# Side-chain swaps in a minibinder against a THUMP domain-containing protein

Target, from a Geobacteraceae THUMP domain-containing protein: MRDWNAVITVREGGFVPACRLLEPFGQVVRTEFFNTLAMRAPDPFRLLADLQGQLAGNPDIAAWISRFMPVQHLFSFRSAAEFELRSRETVLEWLPRLAGTSFHVRMHRRGFKGRLSSAEEERFLDGFLLNRLSEAGTPATIAFDDPDTIIAVETIGPRAGLTLLDREHLRRFSLLHLD

Starting binder, 65 residues: MSSAREMVRRALEYLRGLSGEEARRRMLELAAQFTAEQLAAFLDTMSDDDQREFRREVREEQRRR

Co-folded model of the target and the binder:
């Protein structure tokens, strides 16, 4: 599956029940990565909200799923340089939403060991956005603790999914599992 | 595809069929038996954060013996 729009991290022993839980709502595929499912759903943010609303009545969901990350933008890359080029293009649309806020890029990298570093790419995108916001006269700040916004980056091999998550998302959805 | 990657793929399929507590216990047992090449291939199936956590768990398990 190349056109996924959700990335799911499962807990140990949760793989089969997570697949069964999610399959009614879209195409779910196993990846080559240990605890990672890829999914194509009609509305992954709506599904996130539905799963979150079920947690109180079905705590087993949290025993099966560690993270459900919806994806807004998807692209391929073959190198760190290509990742950086395409991720810059992608995040530019979010500048108005970051203006005057605190934010941080949070990346979960799968594959490209020794060729792509999550810490390096987080710093790259944070720095790029800070510079562009300063140039626009709407400076922002980086906050690792309690930011207004997180830009989530999920990679599965040579594909990257990016999502902007605001305070509403971060407060409402423990299934994002960003802390 | 190396034989280490194929062994890791087979191990992942096996682990995916296990229950929560058994899956974790068996994972640590298999990891202790991996060659260095197999362990590196296994870690490459995890995110950076998951690799750090897994390495910490393996070190803790080794200390209890």
């Amino acid at each position: 599956m190349r056109d996924w729009n959700a990335v799911i991290t499962v807990r140990e022993g949760g793989f089969v029940p997570a697949c069964r839980l999610l399959e009614p709502f879209g195409q779910v595929v196993r990846t080559e990565f240990f605890n990672t499912l890829a999914m194509r759903a009609p509305d992954p943010f709506r599904l996130l909200a539905d799963l979150q609303g079920q947690l109180a009545g079905n705590p087993d969901i949290a025993a099966w799923i560690s993270r459900f990350m919806p994806v807004q933008h998807l692209f391929s890359f073959r190198s760190a340089a290509e990742f950086e080029l395409r991720s810059r293009e992608t995040v530019l649309e979010w500048l108005p939403r970051l203006a005057g806020t605190s934010f941080h890029v949070r990346m979960h990298r799968r594959g490209f060991k020794g060729r792509l570093s999550s810490a390096e790419e987080e710093r790259f995108l944070d720095g790029f956005l800070l510079n562009r916001l300063s140039e626009a006269g709407t400076p922002a700040t980086i906050a690792f603790d309690d930011p207004d916004t997180i830009i989530a980056v999920e990679t599965i091999g040579p594909r990257a999914g990016l999502t902007l998550l605001d305070r509403e998302h971060l407060r409402r959805f423990s299934l994002l599992h960003l802390d | 595809m190396s034989s280490a990657r194929e062994m890791v793929r087979r191990a992942l399929e096996y682990l995916r069929g296990l229950s929560g507590e058994e899956a974790r216990r068996r994972m640590l047992e298999l990891a202790a038996q991996f060659t260095a090449e197999q362990l590196a291939a296994f870690l490459d199936t995890m995110s950076d954060d998951d690799q750090r956590e897994f390495r910490r768990e393996v070190r803790e398990e080794q200390r209890r013996r």

The target site comprised loop residues E12, G13, E32 to N35 and G111 to K113; strand residues T9, R30, T36, R67 and H108 to R110; and helical residues F15, V16 and S118.

All structures and binding outcomes here were computed, and none was measured. Each design was made from the best so far, the incumbent, and compared with it. Swaps always refer to binder positions. The starting binder could not be placed reliably on the target.

## A23L and D44S

With A23L in helix 2 and D44S in helix 3, predicted binding was weaker than for the starting binder, which remained the incumbent. Neither had a dependable pose, so contacts could not explain the difference.

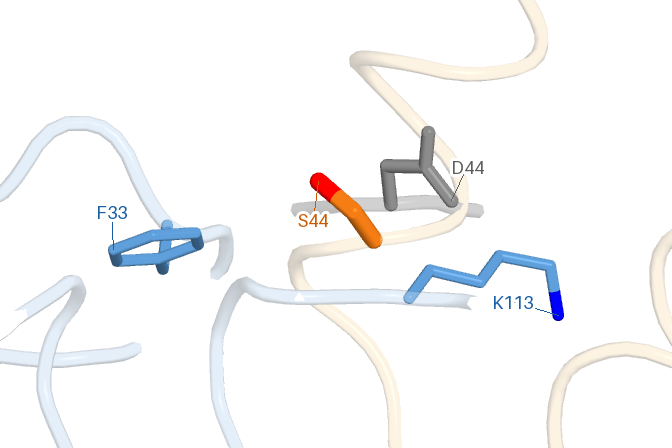
D44S near target F33 and K113, with the old side chain gray, the new one orange and target residues blue. Only one of the repeated predictions is pictured each time, with dashes for its possible hydrogen bonds; only those that persist from model to model count as bonds in the text.

## D50Q

The computed verdict on D50Q was a greatly improved binder, and it became the incumbent. A defined pose emerged, with Q50 in helix 4 lying against target F34 and hydrogen-bonding to its backbone. Glutamine is longer than aspartate, uncharged and able to donate hydrogen bonds, which probably suited both the aromatic ring and the nearby backbone.

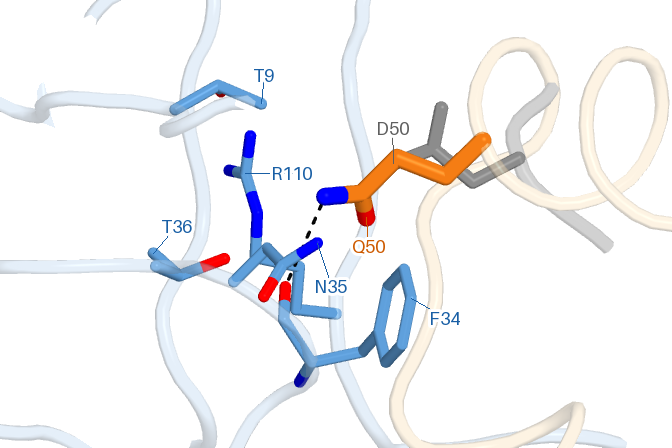
D50Q with target T9, F34, N35, T36 and R110.

## R16K and D48Y

For the R16K and D48Y design, predicted binding strength shrank sharply, and both swaps were dropped. R16 in helix 1 had touched target F15 and hydrogen-bonded to the backbone of target T31, while D48 in helix 4 had hydrogen-bonded to target S118. The new design had no reliable pose, and either swap could have been responsible.

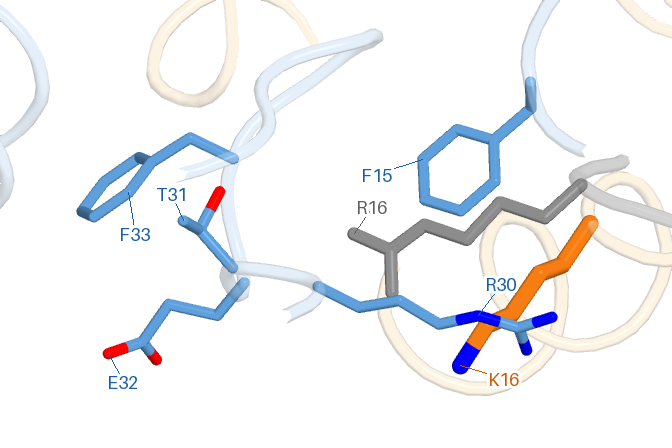
R16K overlaid on the earlier pose, with target F15 and R30 to F33.

## L12Y

The binding outlook for L12Y was strongly negative, and the incumbent stayed. Like the leucine in helix 1, tyrosine rested against target F34. It added hydrogen bonds to the backbone of target F33 and N35, and binder D49 gained contact with target H108. These gains did not explain the decline, though a bulky, polar-tipped ring may have fitted less comfortably than leucine.

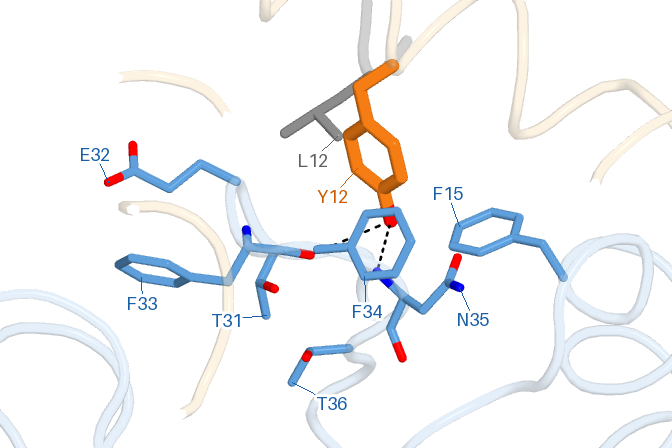
L12Y with target F15 and T31 to T36.

## L18A and F42Y

L18A and F42Y together lowered predicted affinity and were discarded. Loop position 18 only grazed target G13, before and after, and position 42 in helix 3 still met target F34. Elsewhere, binder R24 lost contact with target E12, and binder M27 with target F34. Either swap may have shifted helix 2, which carries both residues.

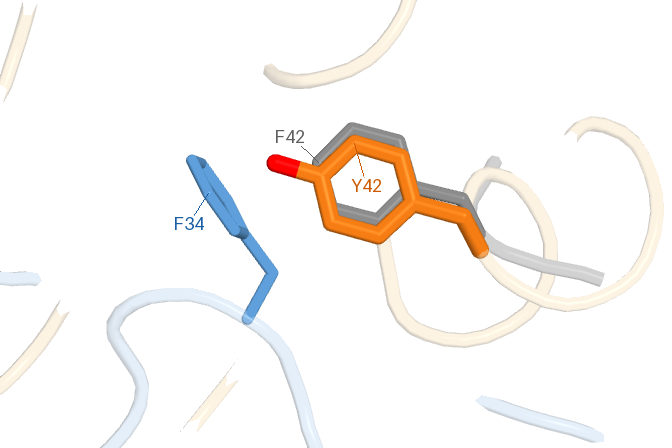
F42Y beside target F34.

## T45F

With T45F in place, predicted binding was about the same, and the incumbent was retained. Position 45 in helix 3 kept its contact with target F33 and its backbone-to-backbone hydrogen bond with target F34. The ring also reached target E32, which gained a salt bridge with binder R5. There was evidently room for a larger side chain, but no net benefit.

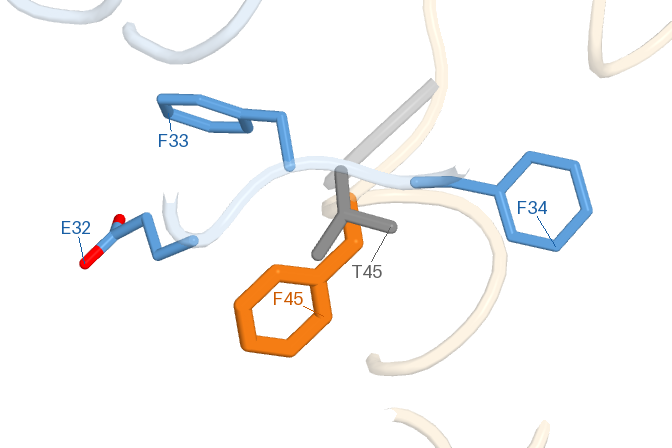
T45F with target E32, F33 and F34.

## R16E

R16E was predicted to be an improved binder and became the incumbent. Glutamate preserved the contact with target F15 and exchanged arginine's hydrogen bond to the target T31 backbone for a salt bridge with target R30. Placing a negative charge near that arginine was the likely advantage.

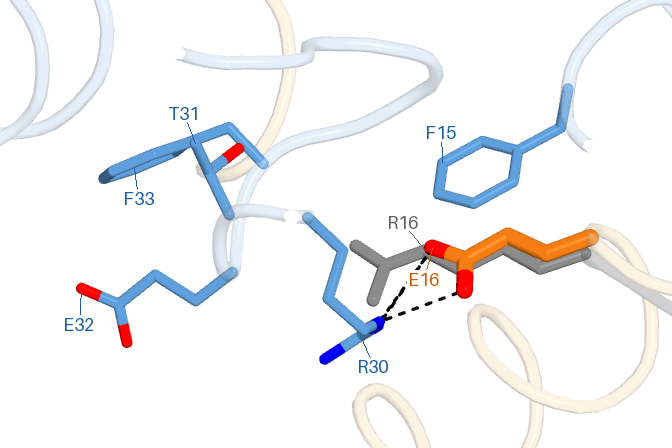
R16E with target F15 and R30 to F33.

## A23K and M27H

Modelled binding strength fell steeply with A23K and M27H, and neither was kept. In helix 2, A23 had sat against target E12 and M27 against target F34. Afterward, the binder could not be positioned with confidence. Lysine may have crowded a space suited to alanine, or histidine may have lacked methionine's flexible reach.

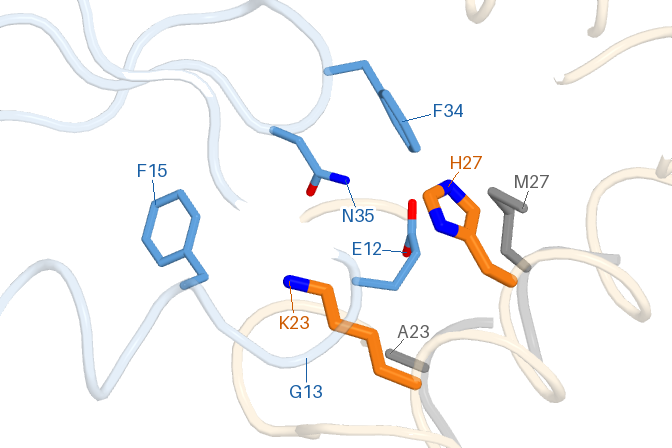
A23K and M27H overlaid on the earlier pose, with target E12, G13, F15, F34 and N35.

## L18E

For L18E, the predicted effect on binding was strongly unfavorable, so leucine stayed. The pose became uncertain, although L18 had only brushed target G13. So marginal a contact hardly explained the loss; perhaps this loop leucine supported the binder's own fold in a way that a charged residue could not.

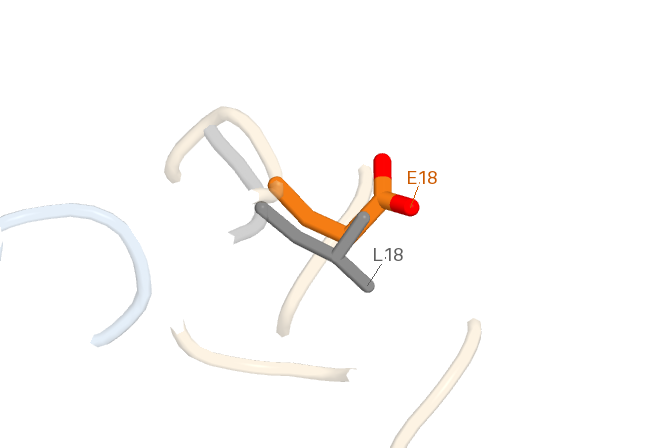
L18E, with no target residue close enough to be drawn.

## S19A and D44W

S19A and D44W cut predicted affinity severely and were set aside. Loop residue S19 had lain at the edge of target G13, and D44 against target K113. No dependable pose remained. Replacing a small acid with a large ring beside that lysine was a plausible cause, but S19A could not be excluded.

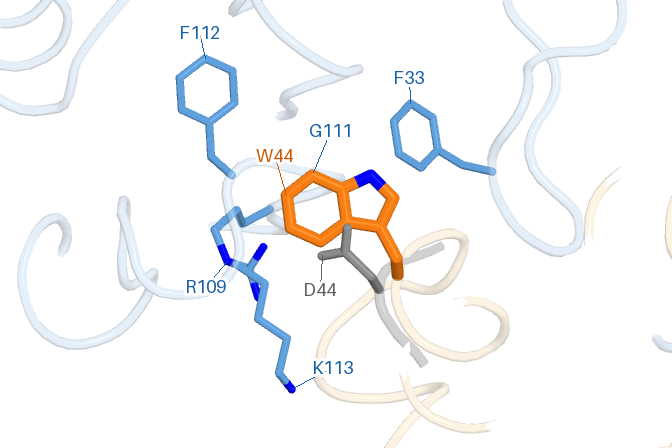
D44W overlaid on the earlier pose, with target F33, R109 and G111 to K113.

## E16Y

With E16Y, computed binding was weaker than for the incumbent, so glutamate stayed. Tyrosine leaned on target F15 and R30 and hydrogen-bonded to the target T31 backbone, but could not form the salt bridge. Charge pairing appeared to be worth more here than added surface contact.

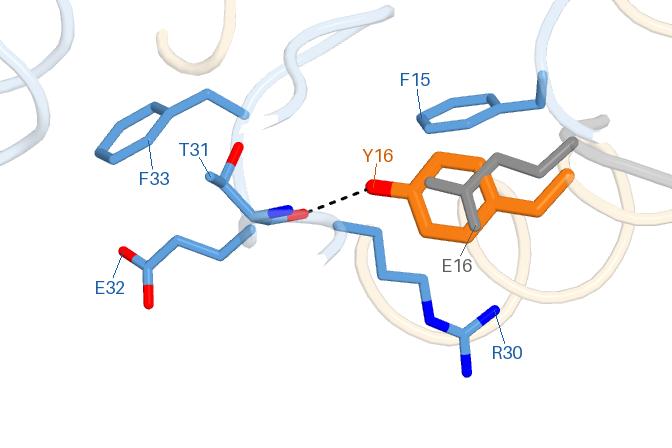
E16Y with target F15 and R30 to F33.

## L12A and D44T

The prediction for L12A with D44T was a badly impaired binder, and the incumbent stood. L12 had touched target F34 and D44 target K113, but the new design lacked a trustworthy pose. Alanine removed hydrophobic bulk and threonine removed a negative charge; their effects could not be separated.

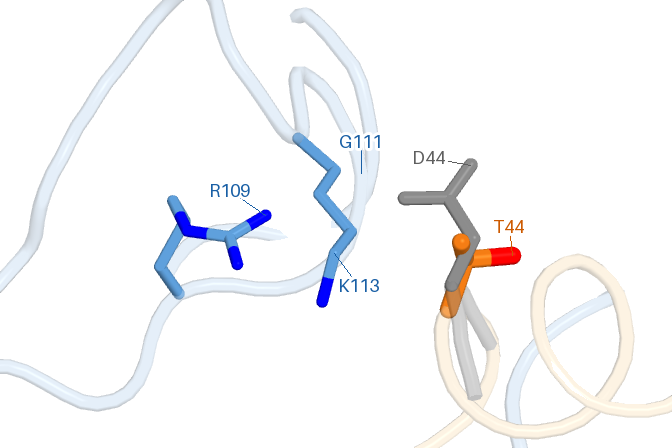
D44T overlaid on the earlier pose, with target R109, G111 and K113.

## L12Q, A23D and M46I

For L12Q, A23D and M46I together, expected binding strength dropped greatly, and none was carried forward. L12 and loop residue M46 had both rested on target F34, and A23 on target E12. The pose was no longer reliable. A polar group or a branched side chain beside F34, or an acid facing E12, could each have contributed.

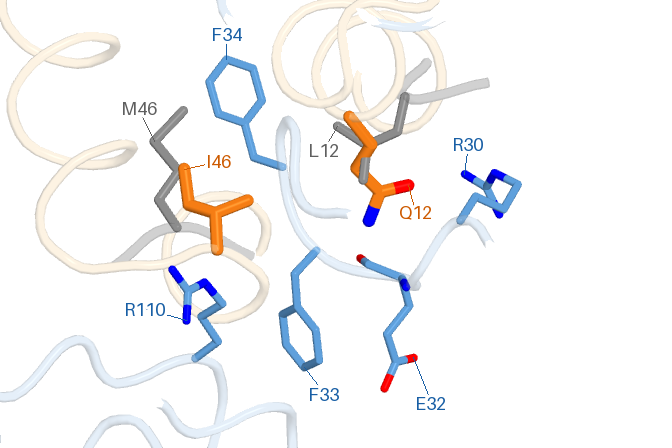
L12Q and M46I overlaid on the earlier pose, with target R30, E32 to F34 and R110.

## T45S

The computed outlook for T45S was much poorer, and threonine was kept. Serine maintained the backbone hydrogen bond with target F34 but lost contact with target F33. Since phenylalanine had been tolerated and serine lacks threonine's methyl group, this position seemed to need some nonpolar bulk against F33.

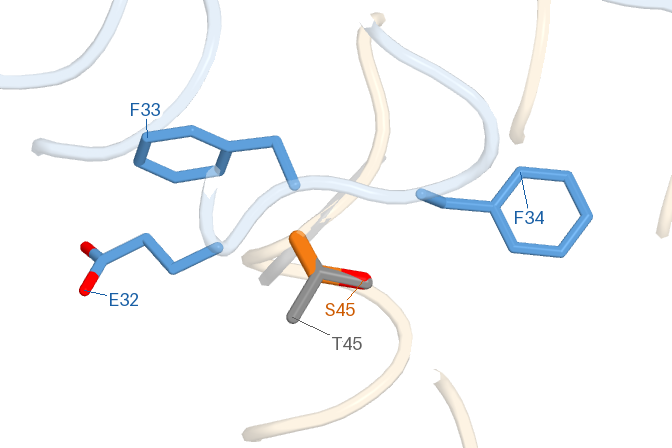
T45S with target E32, F33 and F34.

## M27K and Q51E

M27K and Q51E raised predicted affinity, giving a new incumbent. K27 still lay against target F34, while also touching target E12 and forming a salt bridge with it. In helix 4, the faint contact of Q51 with target K113 became a salt bridge from E51. Both swaps supplied complementary charges, so neither could be credited alone.

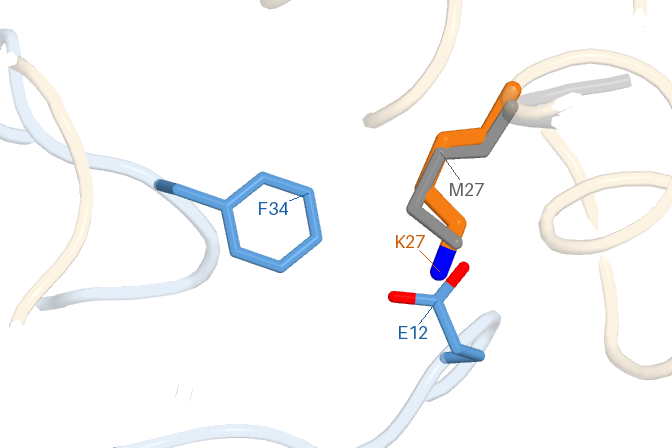
M27K with target E12 and F34.

## E16R

With arginine restored by E16R, predicted binding was weaker, and the incumbent was unchanged. R16 touched target F15 and hydrogen-bonded to the backbone of target T31 and F33, but the salt bridge with target R30 disappeared. Binder E13 also lost close contact with R30, and binder K27 with target E12. New interactions of binder R24 with E12 and binder D44 with target G111 apparently did not compensate.

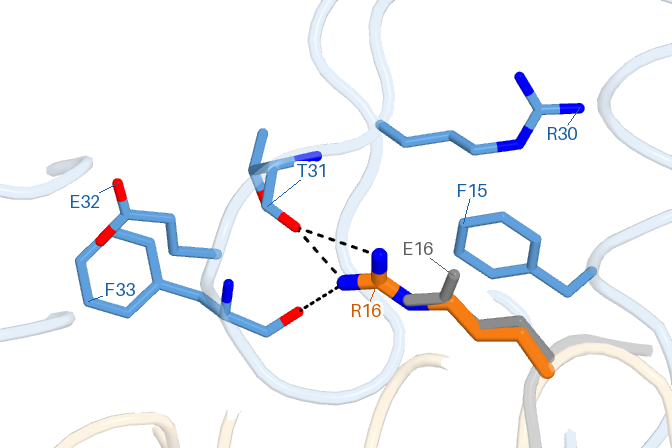
E16R with target F15 and R30 to F33.

## E16L and D49L

E16L with D49L was modelled as a much poorer binder and was not adopted. L16 touched target F15 and R30, and L49 in helix 4 touched target H108, but the salt bridges from E16 to R30 and from D49 to target R67 were gone. Hydrophobic contact seemed a poor substitute for these charge pairs, although each swap's share was unknown.

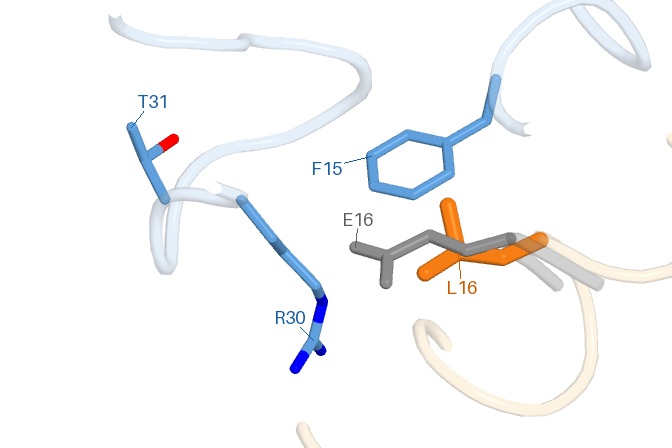
E16L with target F15, R30 and T31.

## S3A, E13R and L28I

For S3A, E13R and L28I, predicted binding strength grew, and this design became the incumbent. Position 3 in helix 1 and position 28 in helix 2 had no persistent target contact before or after. In helix 1, E13R replaced a salt bridge to target R30 with a nearby like charge, which would ordinarily be unfavorable. Binder D44 gained contact with target G111 and a hydrogen bond to the target F112 backbone, while binder K27 fitted less closely against target E12. A small repositioning may have helped, but the contacts did not clearly explain the gain or single out a swap.

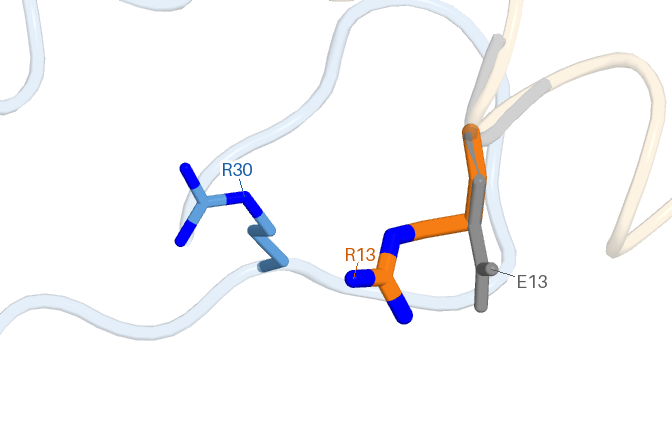
E13R beside target R30.

## The resulting binder

The best design overall carried S3A, E13R, R16E, M27K, L28I, D50Q and Q51E. It had a confidently modelled interface and was predicted to bind far more strongly than the starting binder.

Its sequence: MSAAREMVRRALRYLEGLSGEEARRRKIELAAQFTAEQLAAFLDTMSDDQEREFRREVREEQRRR

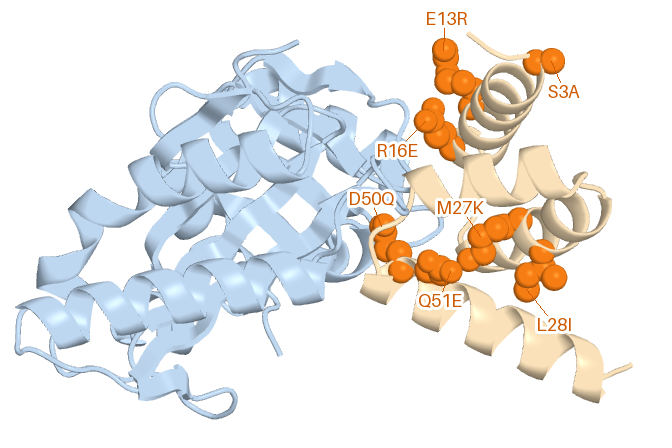
The whole final complex, with the target pale blue, the binder pale orange and side chains differing from the start shown as orange spheres.

## What the predictions favored

The interface centered on target F34, surrounded by binder L12, K27, F42, T45, M46 and Q50. The predictions favored nonpolar surface around this ring, particularly leucine at 12, and glutamine at 50 to bond with the target backbone. Position 45 appeared to need enough bulk to meet target F33, with threonine or phenylalanine both serving.

Around this center, the predictions favored complementary charges, most clearly glutamate at binder position 16 opposite target R30. The best design also paired binder K27 with target E12, and binder D48, D49 and E51 with target R109, R67 and K113, respectively. Binder D44 hydrogen-bonded to the backbone of target G111 to K113. R13 beside target R30 showed that a like charge could be tolerated, without establishing that it helped.

The single swaps to avoid were tyrosine at 12, arginine or tyrosine at 16, glutamate at 18 and serine at 45. Replacing A23, D44, D48 or D49 also accompanied weaker predicted binding, though always alongside other swaps. Extra contacts alone did not ensure stronger predicted binding.